# Side-chain edits in a minibinder against a DUF2267 protein

The target is a bacterial protein containing a DUF2267 domain. Its binding site is mostly helical, with nonpolar side chains set among charged and polar ones.

Target sequence: MSALGLKVIDEAAHQTNIWVNAVNDAIGWDHKQRAYRLLRGVLHVLRDHLSVDEAAQFGAQLPVLIRGIYYEGWNPSKTPVKIRKADEFIAQLQRYFDPDPLGDAPQAVAAVLKVLREHVSGGEMQDVESAFTTDVRKLFG

Starting binder, 77 residues: GEAKRRRNLEILAGVIRLFFQAVAHSAEKHDDSPEVISLRDRLVEALMSVVFDYAGGDIDPDHVREFLSVFAQLMAH

The two are predicted to dock like this:
């Protein structure tokens, strides 16, 4: 591995750790793997609701390893998934927590959105959040 | 020190290289069975443990062993 490739890997690892720590701190779980799973789940549900162009614009602001996680398993020919109610958003997110479901799913979604707003530009977050109904946006806090 | 940090970075780079091999293998196989999907999810979580360890300055050998175990199972499919 070249010295340039090692520097890229080093930076990717630190940025991933910063974001997951931020989620872990916001939710208060003191459990980094579960905080990672929460971040992944919320990113995937957001991704699937966005158009291809919206998903690409949002993805461009994610650190490279988190961006890879964000794109993993994406079927853009099936997007956007029409989620209109908060319960539908929560149901999709809970699929990532089988068999240990989230106890307070609205709190968990709000925690991730708080972290996203801290790291992603305000304009981009407004665009992402505006893609959802008022009912779903109640989850974002 | 610096020697330990360089060794840890080489370990992480090796784990990431194997991860990409597993991704390429899965793409060639087009196997979307629940068992294979579960192994891929476990592999990413095992990768994240090594990433977190690296950022914290000390890689737990048990996390690398878990990654390698899941990798071997996935490559056998």
């Amino acid at each position: 591995m070249s010295a340039l490739g090692l520097k890229v890997i080093d930076e990717a690892a630190h940025q991933t750790n910063i974001w997951v720590n931020a989620v872990n701190d916001a939710i208060g779980w003191d459990h980094k793997q579960r905080a990672y799973r929460l971040l992944r789940g919320v990113l995937h549900v957001l991704r699937d609701h966005l158009s291809v162009d919206e998903a690409a614009q949002f993805g461009a602001q994610l650190p490279v390893l988190i961006r890879g996680i964000y794109y993993e398993g994406w079927n853009p020919s099936k997007t956007p998934v029409k989620i209109r109610k908060a319960d539908e958003f929560i149901a999709q997110l809970q699929r990532y927590f089988d068999p240990d479901p989230l106890g307070d799913a609205p709190q968990a979604v709000a925690a991730v959105l708080k972290v996203l707003r801290e790291h992603v530009s305000g304009g981009e977050m407004q665009d992402v959040e505006s893609a959802f109904t008022t009912d779903v946006r109640k989850l974002f806090g | 020190g610096e020697a330990k940090r360089r060794r840890n970075l080489e370990i992480l780079a090796g784990v990431i290289r194997l991860f990409f091999q597993a991704v390429a293998h899965s793409a060639e196989k087009h196997d979307d069975s629940p068992e294979v999907i579960s192994l891929r999810d476990r592999l990413v979580e095992a990768l994240m443990s090594v990433v977190f360890d690296y950022a914290g300055g000390d890689i737990d050998p048990d996390h690398v062993r878990e990654f390698l175990s899941v990798f071997a199972q996935l490559m056998a499919h």

Binder helix 1 lies against target Leu6, Ile9 and Asp10, while helix 2 crosses a surface that includes target Val20, Gln33, Tyr36 and Arg37. All structures and binding effects described here are computed predictions, not measurements. Each trial edits the baseline, the best-ranked binder so far, and edits carry forward only when the variant replaces it.

## Nonpolar contacts and the polar patch around target Tyr36

Trial 1 combines L12R and F52H, and predicted affinity is far lower. In the baseline, binder Leu12 rests on target Ile9, and binder Phe52 sits among target Val20, Lys32 and Tyr36. The variant cannot be placed reliably, so its contacts are unknown. Both edits put polar groups against largely nonpolar surfaces, and either could be responsible.

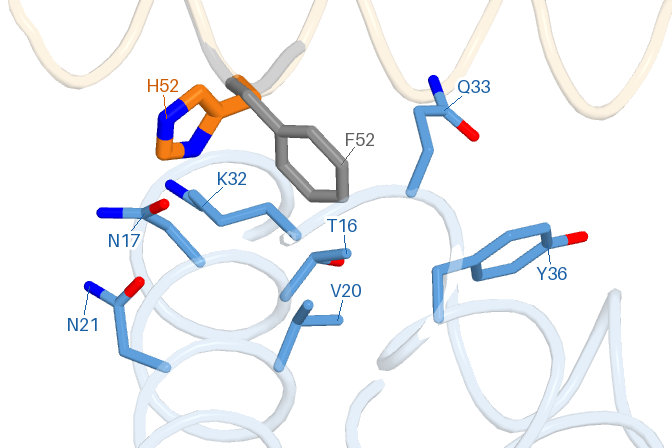
F52H, overlaid on the baseline pose near target Val20, Lys32 and Tyr36, with the old side chain gray, the new one orange and target residues blue. Dashes in these pictures mark polar contacts in a single prediction; the text follows the consensus of the predictions, so the two can differ.

In trial 2, A13L and D41E are predicted to destabilize the complex greatly. Binder Ala13 only grazes target Met1, Leu6 and Ile9; leucine settles against Met1, while binder Leu9 loses target Asp10. Binder Glu41 retains the aspartate's salt bridge to target Arg40. The bulkier leucine may displace helix 1, although the effects of the edits cannot be separated.

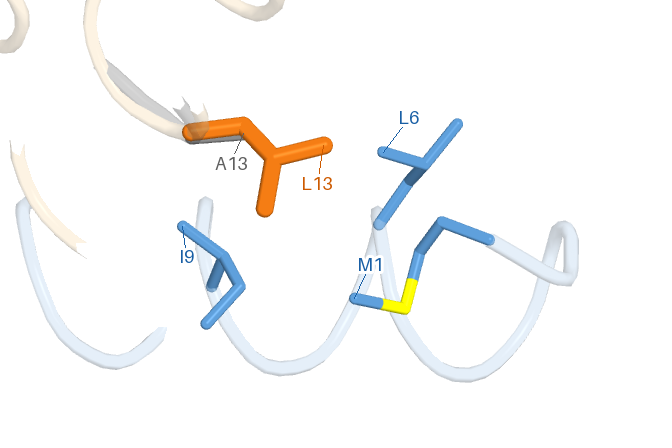
A13L beside target Met1, Leu6 and Ile9.

Trial 3 pairs E45D with S49N and leaves predicted affinity about the same. Like the glutamate, binder Asp45 forms a salt bridge to target Arg37 and a backbone hydrogen bond with target Gln33, but it hydrogen-bonds to target Tyr36 where the glutamate simply leans against it. Binder Asn49 preserves the serine's hydrogen bond to Gln33 and adds packing, and binder Arg40 gains a salt bridge to target Glu72. These additions bring no clear net benefit, and neither edit is kept.

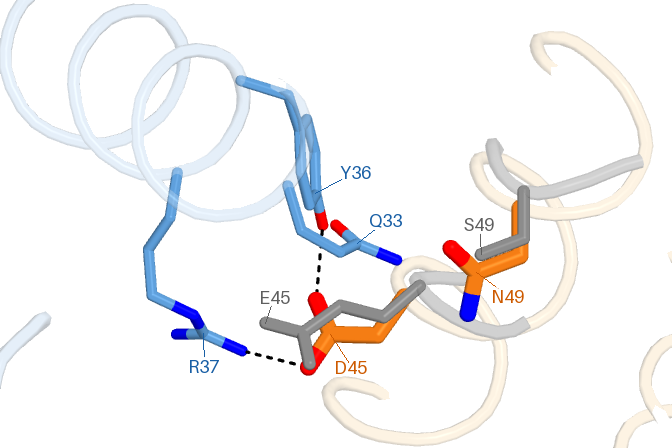
E45D and S49N beside target Gln33, Tyr36 and Arg37.

With L12N and E45K in trial 4, predicted affinity is much lower. No dependable bound arrangement emerges. Lysine puts a positive charge where binder Glu45 pairs with target Arg37, and asparagine offers target Ile9 less nonpolar surface than binder Leu12 does. Repulsion and lost packing are both plausible causes.

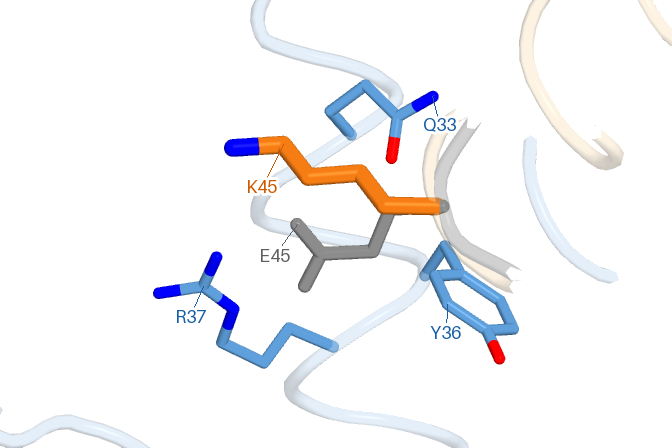
E45K, overlaid on the baseline pose near target Gln33, Tyr36 and Arg37.

Trial 5, D41S, has little effect on predicted affinity. Binder Asp41 forms a salt bridge with target Arg40 but also lies near the like-charged target Glu72, whereas serine merely brushes that arginine. Removing an attraction and a repulsion together may roughly cancel out. The starting design remains the baseline.

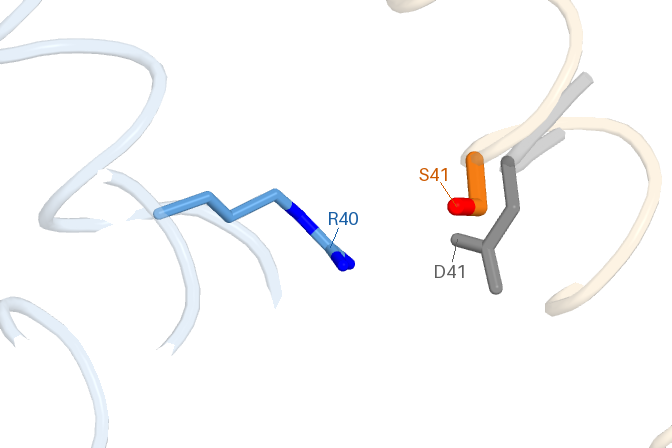
D41S beside target Arg40.

## The binder loop and the middle of helix 2

In trial 6, H30Q and E45D are predicted to stabilize the complex greatly, and the variant becomes the baseline. In the binder loop, His30 has no persistent partner, while Gln30 lightly touches target Asn75. Binder Asp45 keeps the links to target Gln33 and Arg37 and adds side-chain and backbone hydrogen bonding with target Tyr36. Binder Phe19 gains target Leu65 and Gly68, and binder Ala13 gains target Ile9, although binder Met48 loses target Ile69. The shorter acid may let the helices seat more closely. Since E45D brings no gain alongside His30 and Asn49 in trial 3, any benefit appears to depend on context.

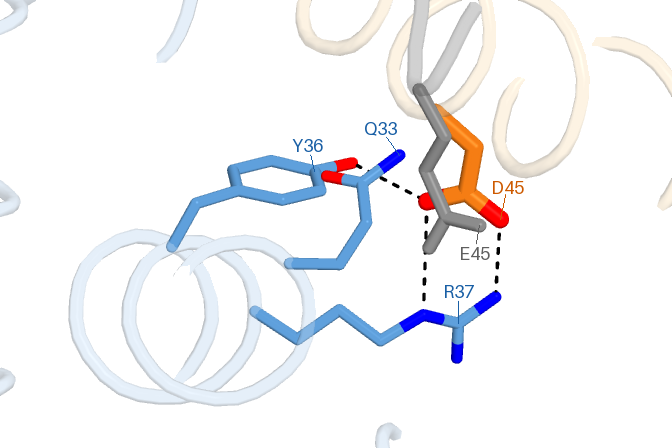
E45D beside target Gln33, Tyr36 and Arg37.

Trial 7 introduces I16W and V44M, and predicted affinity is lower. Binder Trp16 keeps the isoleucine's contacts with target Ile9 and Leu65 and also reaches target Ala12. Binder Val44 nestles among target Tyr36, Arg40, Ile69 and Glu72, of which methionine retains only Ile69. Binder Met48 and Phe52 gain contacts, but binder Leu9, Ala13 and Phe19 lose some, suggesting that the added bulk shifts helix 1.

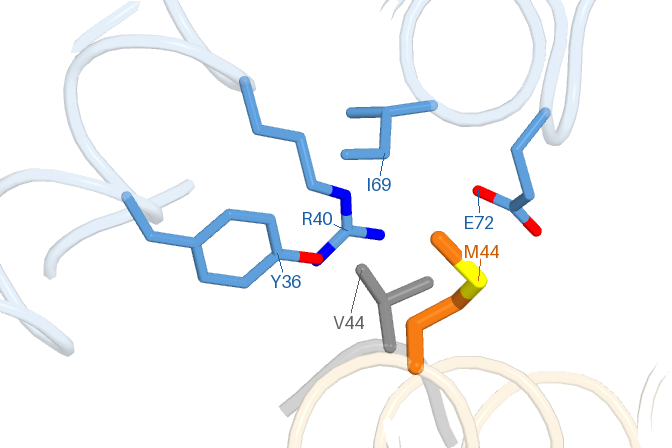
V44M among target Tyr36, Arg40, Ile69 and Glu72.

Trial 8 makes the reversion D45E, which is predicted to destabilize the complex sharply. Binder Glu45 still engages target Gln33 and Arg37, but the hydrogen bonds to target Tyr36 disappear, and helix 1 loses contacts with target Leu6, Ile9 and Leu65. This single edit shows that aspartate is favored when binder Gln30 is present. The charge is unchanged, so side-chain length is the likely reason.

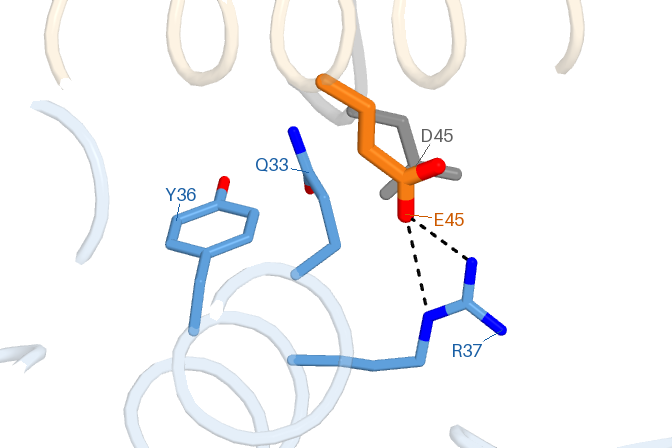
D45E beside target Gln33, Tyr36 and Arg37.

Q30G, in trial 9, gives far lower predicted affinity. The light contact with target Asn75 vanishes, binder Ile16 loses target Ile9, and binder Phe19 loses target Leu65 and Gly68. So faint a contact seems unlikely to explain the drop alone; glycine may make the loop more flexible and loosen the adjoining helix.

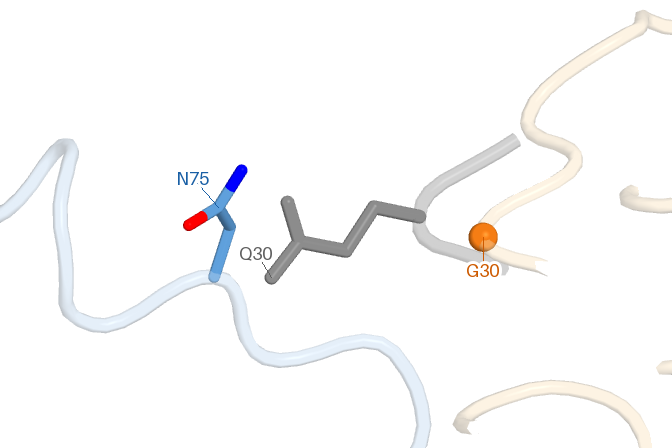
Q30G beside target Asn75.

## The nonpolar face of helices 1 and 2

Trial 10 combines R6Y and M48H, and predicted affinity falls steeply. Binder Tyr6 lies against target Leu6, as the arginine does. Binder Met48 spans target Thr16 and Tyr36, but histidine reaches only Tyr36, and nearby binder Asp45 loses its hydrogen bonds to that tyrosine. A rigid polar ring may fit here less well than flexible methionine, though R6Y could contribute.

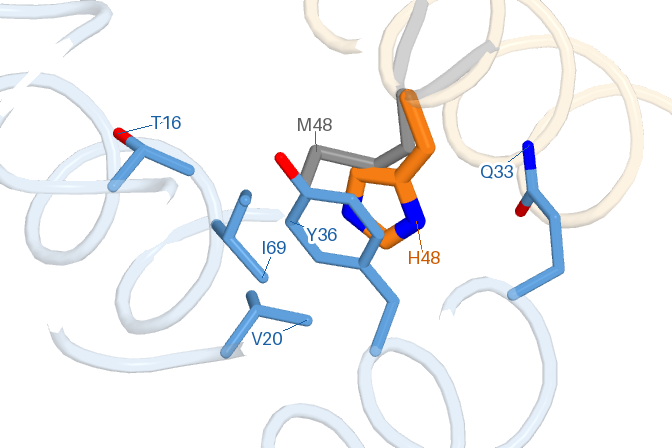
M48H among target Thr16, Val20, Gln33, Tyr36 and Ile69.

In trial 11, F52H alone is predicted to destabilize the complex severely. Binder Phe52 contacts target Val20, Lys32 and Gln33 in this baseline, and the histidine variant has no trustworthy placement. Phenylalanine probably covers the valine and the hydrocarbon parts of its neighbors better than a smaller, polar ring can. F52H may therefore be enough to explain trial 1, leaving the effect of L12R unresolved.

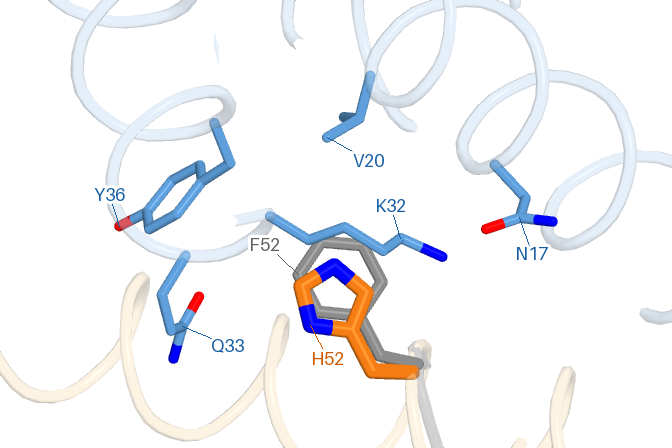
F52H, overlaid on the baseline pose near target Val20, Lys32, Gln33 and Tyr36.

Trial 12 applies F19V and L47E, yielding much lower predicted affinity. Binder Phe19 spreads across target Leu65, Gly68, Ile69 and Glu72, whereas valine, apparently too short, makes no lasting contact. Binder Ala13, Ile16 and Phe20 also lose contacts. Binder position 47 only skims target Leu65 with either side chain, but a charge beside that leucine may carry its own cost.

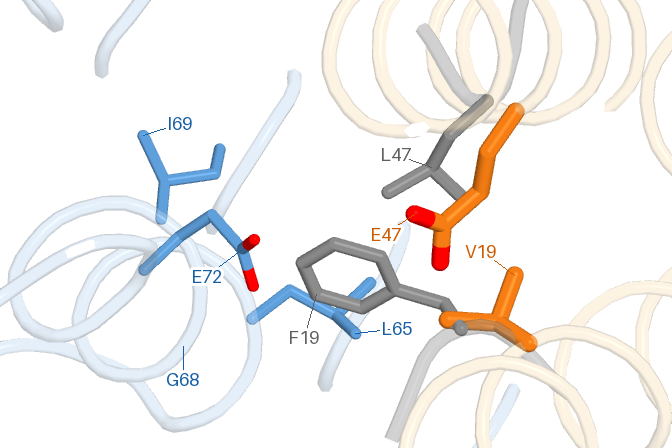
F19V and L47E near target Leu65, Gly68, Ile69 and Glu72.

The edits of trial 13, E10Y and M48W, are predicted to destabilize the complex. Binder position 10 touches target Leu6 before and after. Binder Trp48 adds target Val20 and Ile69 to the methionine's partners, yet target Tyr36 loses its packing with binder Val44 and its backbone hydrogen bond with binder Asp45. The large ring may gain its contacts at its neighbors' expense, although its effect is not isolated.

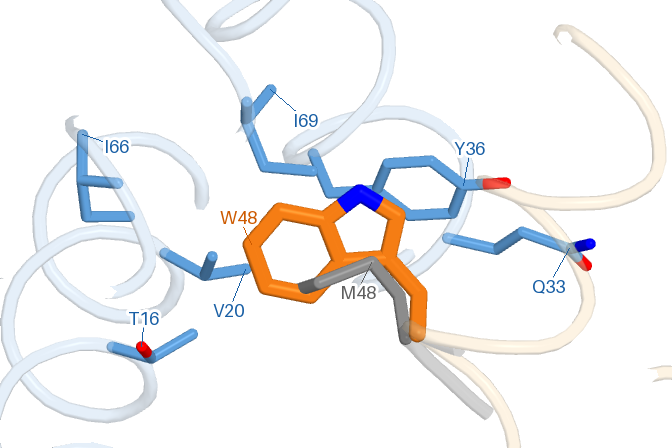
M48W among target Thr16, Val20, Tyr36 and Ile69.

For A13F with V44L, in trial 14, predicted affinity is far lower. Binder Phe13 meets target Ile9, as alanine already does, and gains no new partner. Binder Leu44 keeps target Arg40 but loses the valine's contacts with target Tyr36, Ile69 and Glu72. Together with trials 2 and 7, this suggests limited room at positions 13 and 44, though each enlargement comes with another edit.

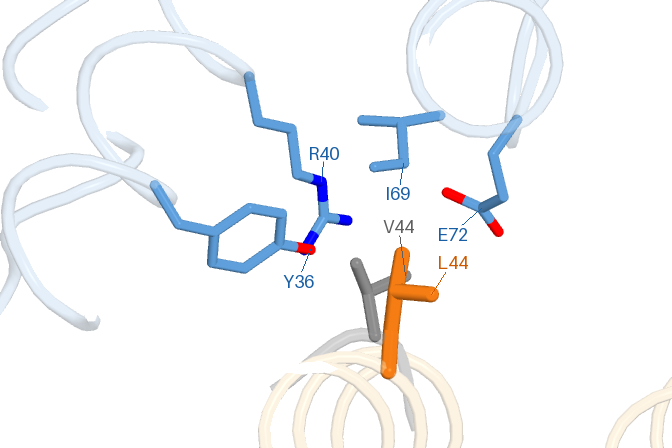
V44L among target Tyr36, Arg40, Ile69 and Glu72.

## Helix 3 and the rim of the interface

Trial 15, L68E, gives higher predicted affinity and becomes the baseline. Binder position 68 lies in helix 3, and neither side chain makes a sustained contact with the target. Elsewhere, binder Val23 gains target Tyr71 and binder Arg40 gains target Gly73, while binder Arg6 and Glu10 lose target Leu6 and binder Val51 loses target Ala13. The contacts do not clearly explain the improvement, which may act indirectly through charge or helix packing.

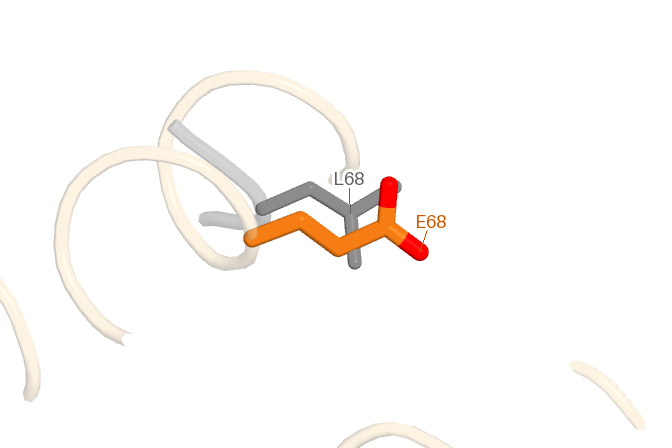
L68E, with no target residue close enough to be drawn.

In trial 16, R40N leaves predicted affinity essentially unchanged and is not kept. Binder Arg40 lies against target Glu72 and Gly73 and forms a salt bridge with the glutamate; asparagine retains only the packing against Glu72. The bridge may be worth little because water competes for both charges.

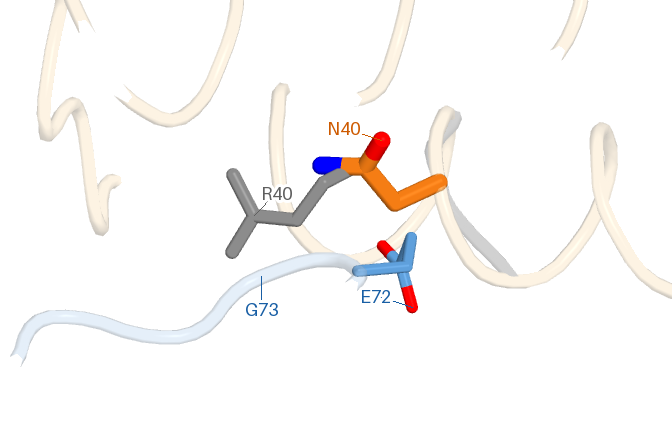
R40N beside target Glu72 and Gly73.

Trial 17, R6L, is predicted neither to stabilize nor to destabilize the complex appreciably, so the baseline stands. Binder Arg6 makes only glancing contact with target Met1 and Leu6, and leucine just grazes target Leu6. The position seems too peripheral for a nonpolar side chain to bury much surface.

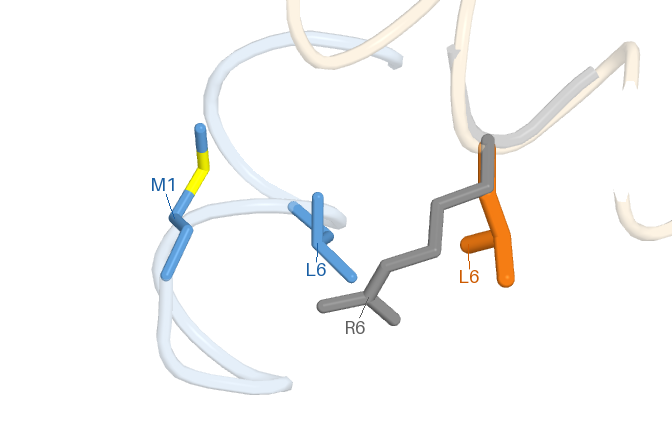
R6L beside target Met1 and Leu6.

## The interface as a whole

The best design overall is the trial 15 variant, which carries H30Q, E45D and L68E. Its predicted affinity is far higher than that of the starting design, and its interface is modelled with confidence.

Final binder: GEAKRRRNLEILAGVIRLFFQAVAHSAEKQDDSPEVISLRDRLVDALMSVVFDYAGGDIDPDHVREFESVFAQLMAH

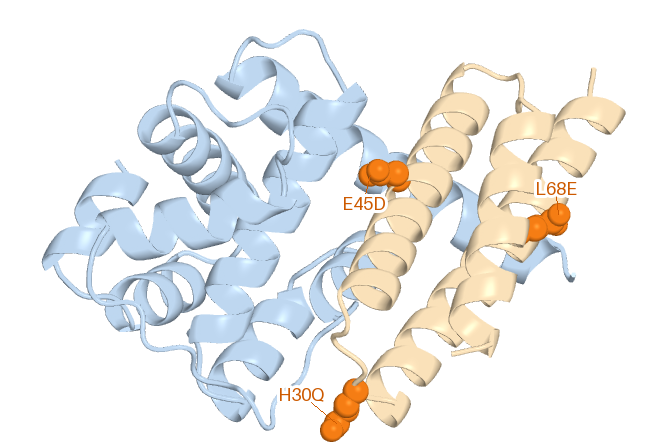
The final complex, with the target pale blue, the binder pale orange and the side chains changed by H30Q, E45D and L68E as orange spheres.

The predictions favor a closely fitted nonpolar face on binder helices 1 and 2. Binder Phe52 against target Val20, Lys32 and Gln33 has the most direct support. Paired edits also point to a broad aromatic side chain at binder position 19 over target Leu65 and Gly68, flexible methionine at 48, compact valine at 44 and small alanine at 13. Binder Leu9, Leu12 and Ile16 complete the cover over target Ile9.

Among polar residues, the predictions favor a short acid at binder position 45, where it engages target Gln33, Tyr36 and Arg37 together, accompanied by glutamine at loop position 30 and glutamate at 68, away from the target. Binder positions 6, 40 and 41 tolerate the single edits tried, even where a salt bridge is lost. The changes to avoid are histidine at 52, glycine at 30 and, with Gln30 present, the longer acid at 45. With less certainty, the predictions also disfavor a positive charge facing target Arg37, polar groups on the nonpolar face and extra bulk where a smaller side chain already fits.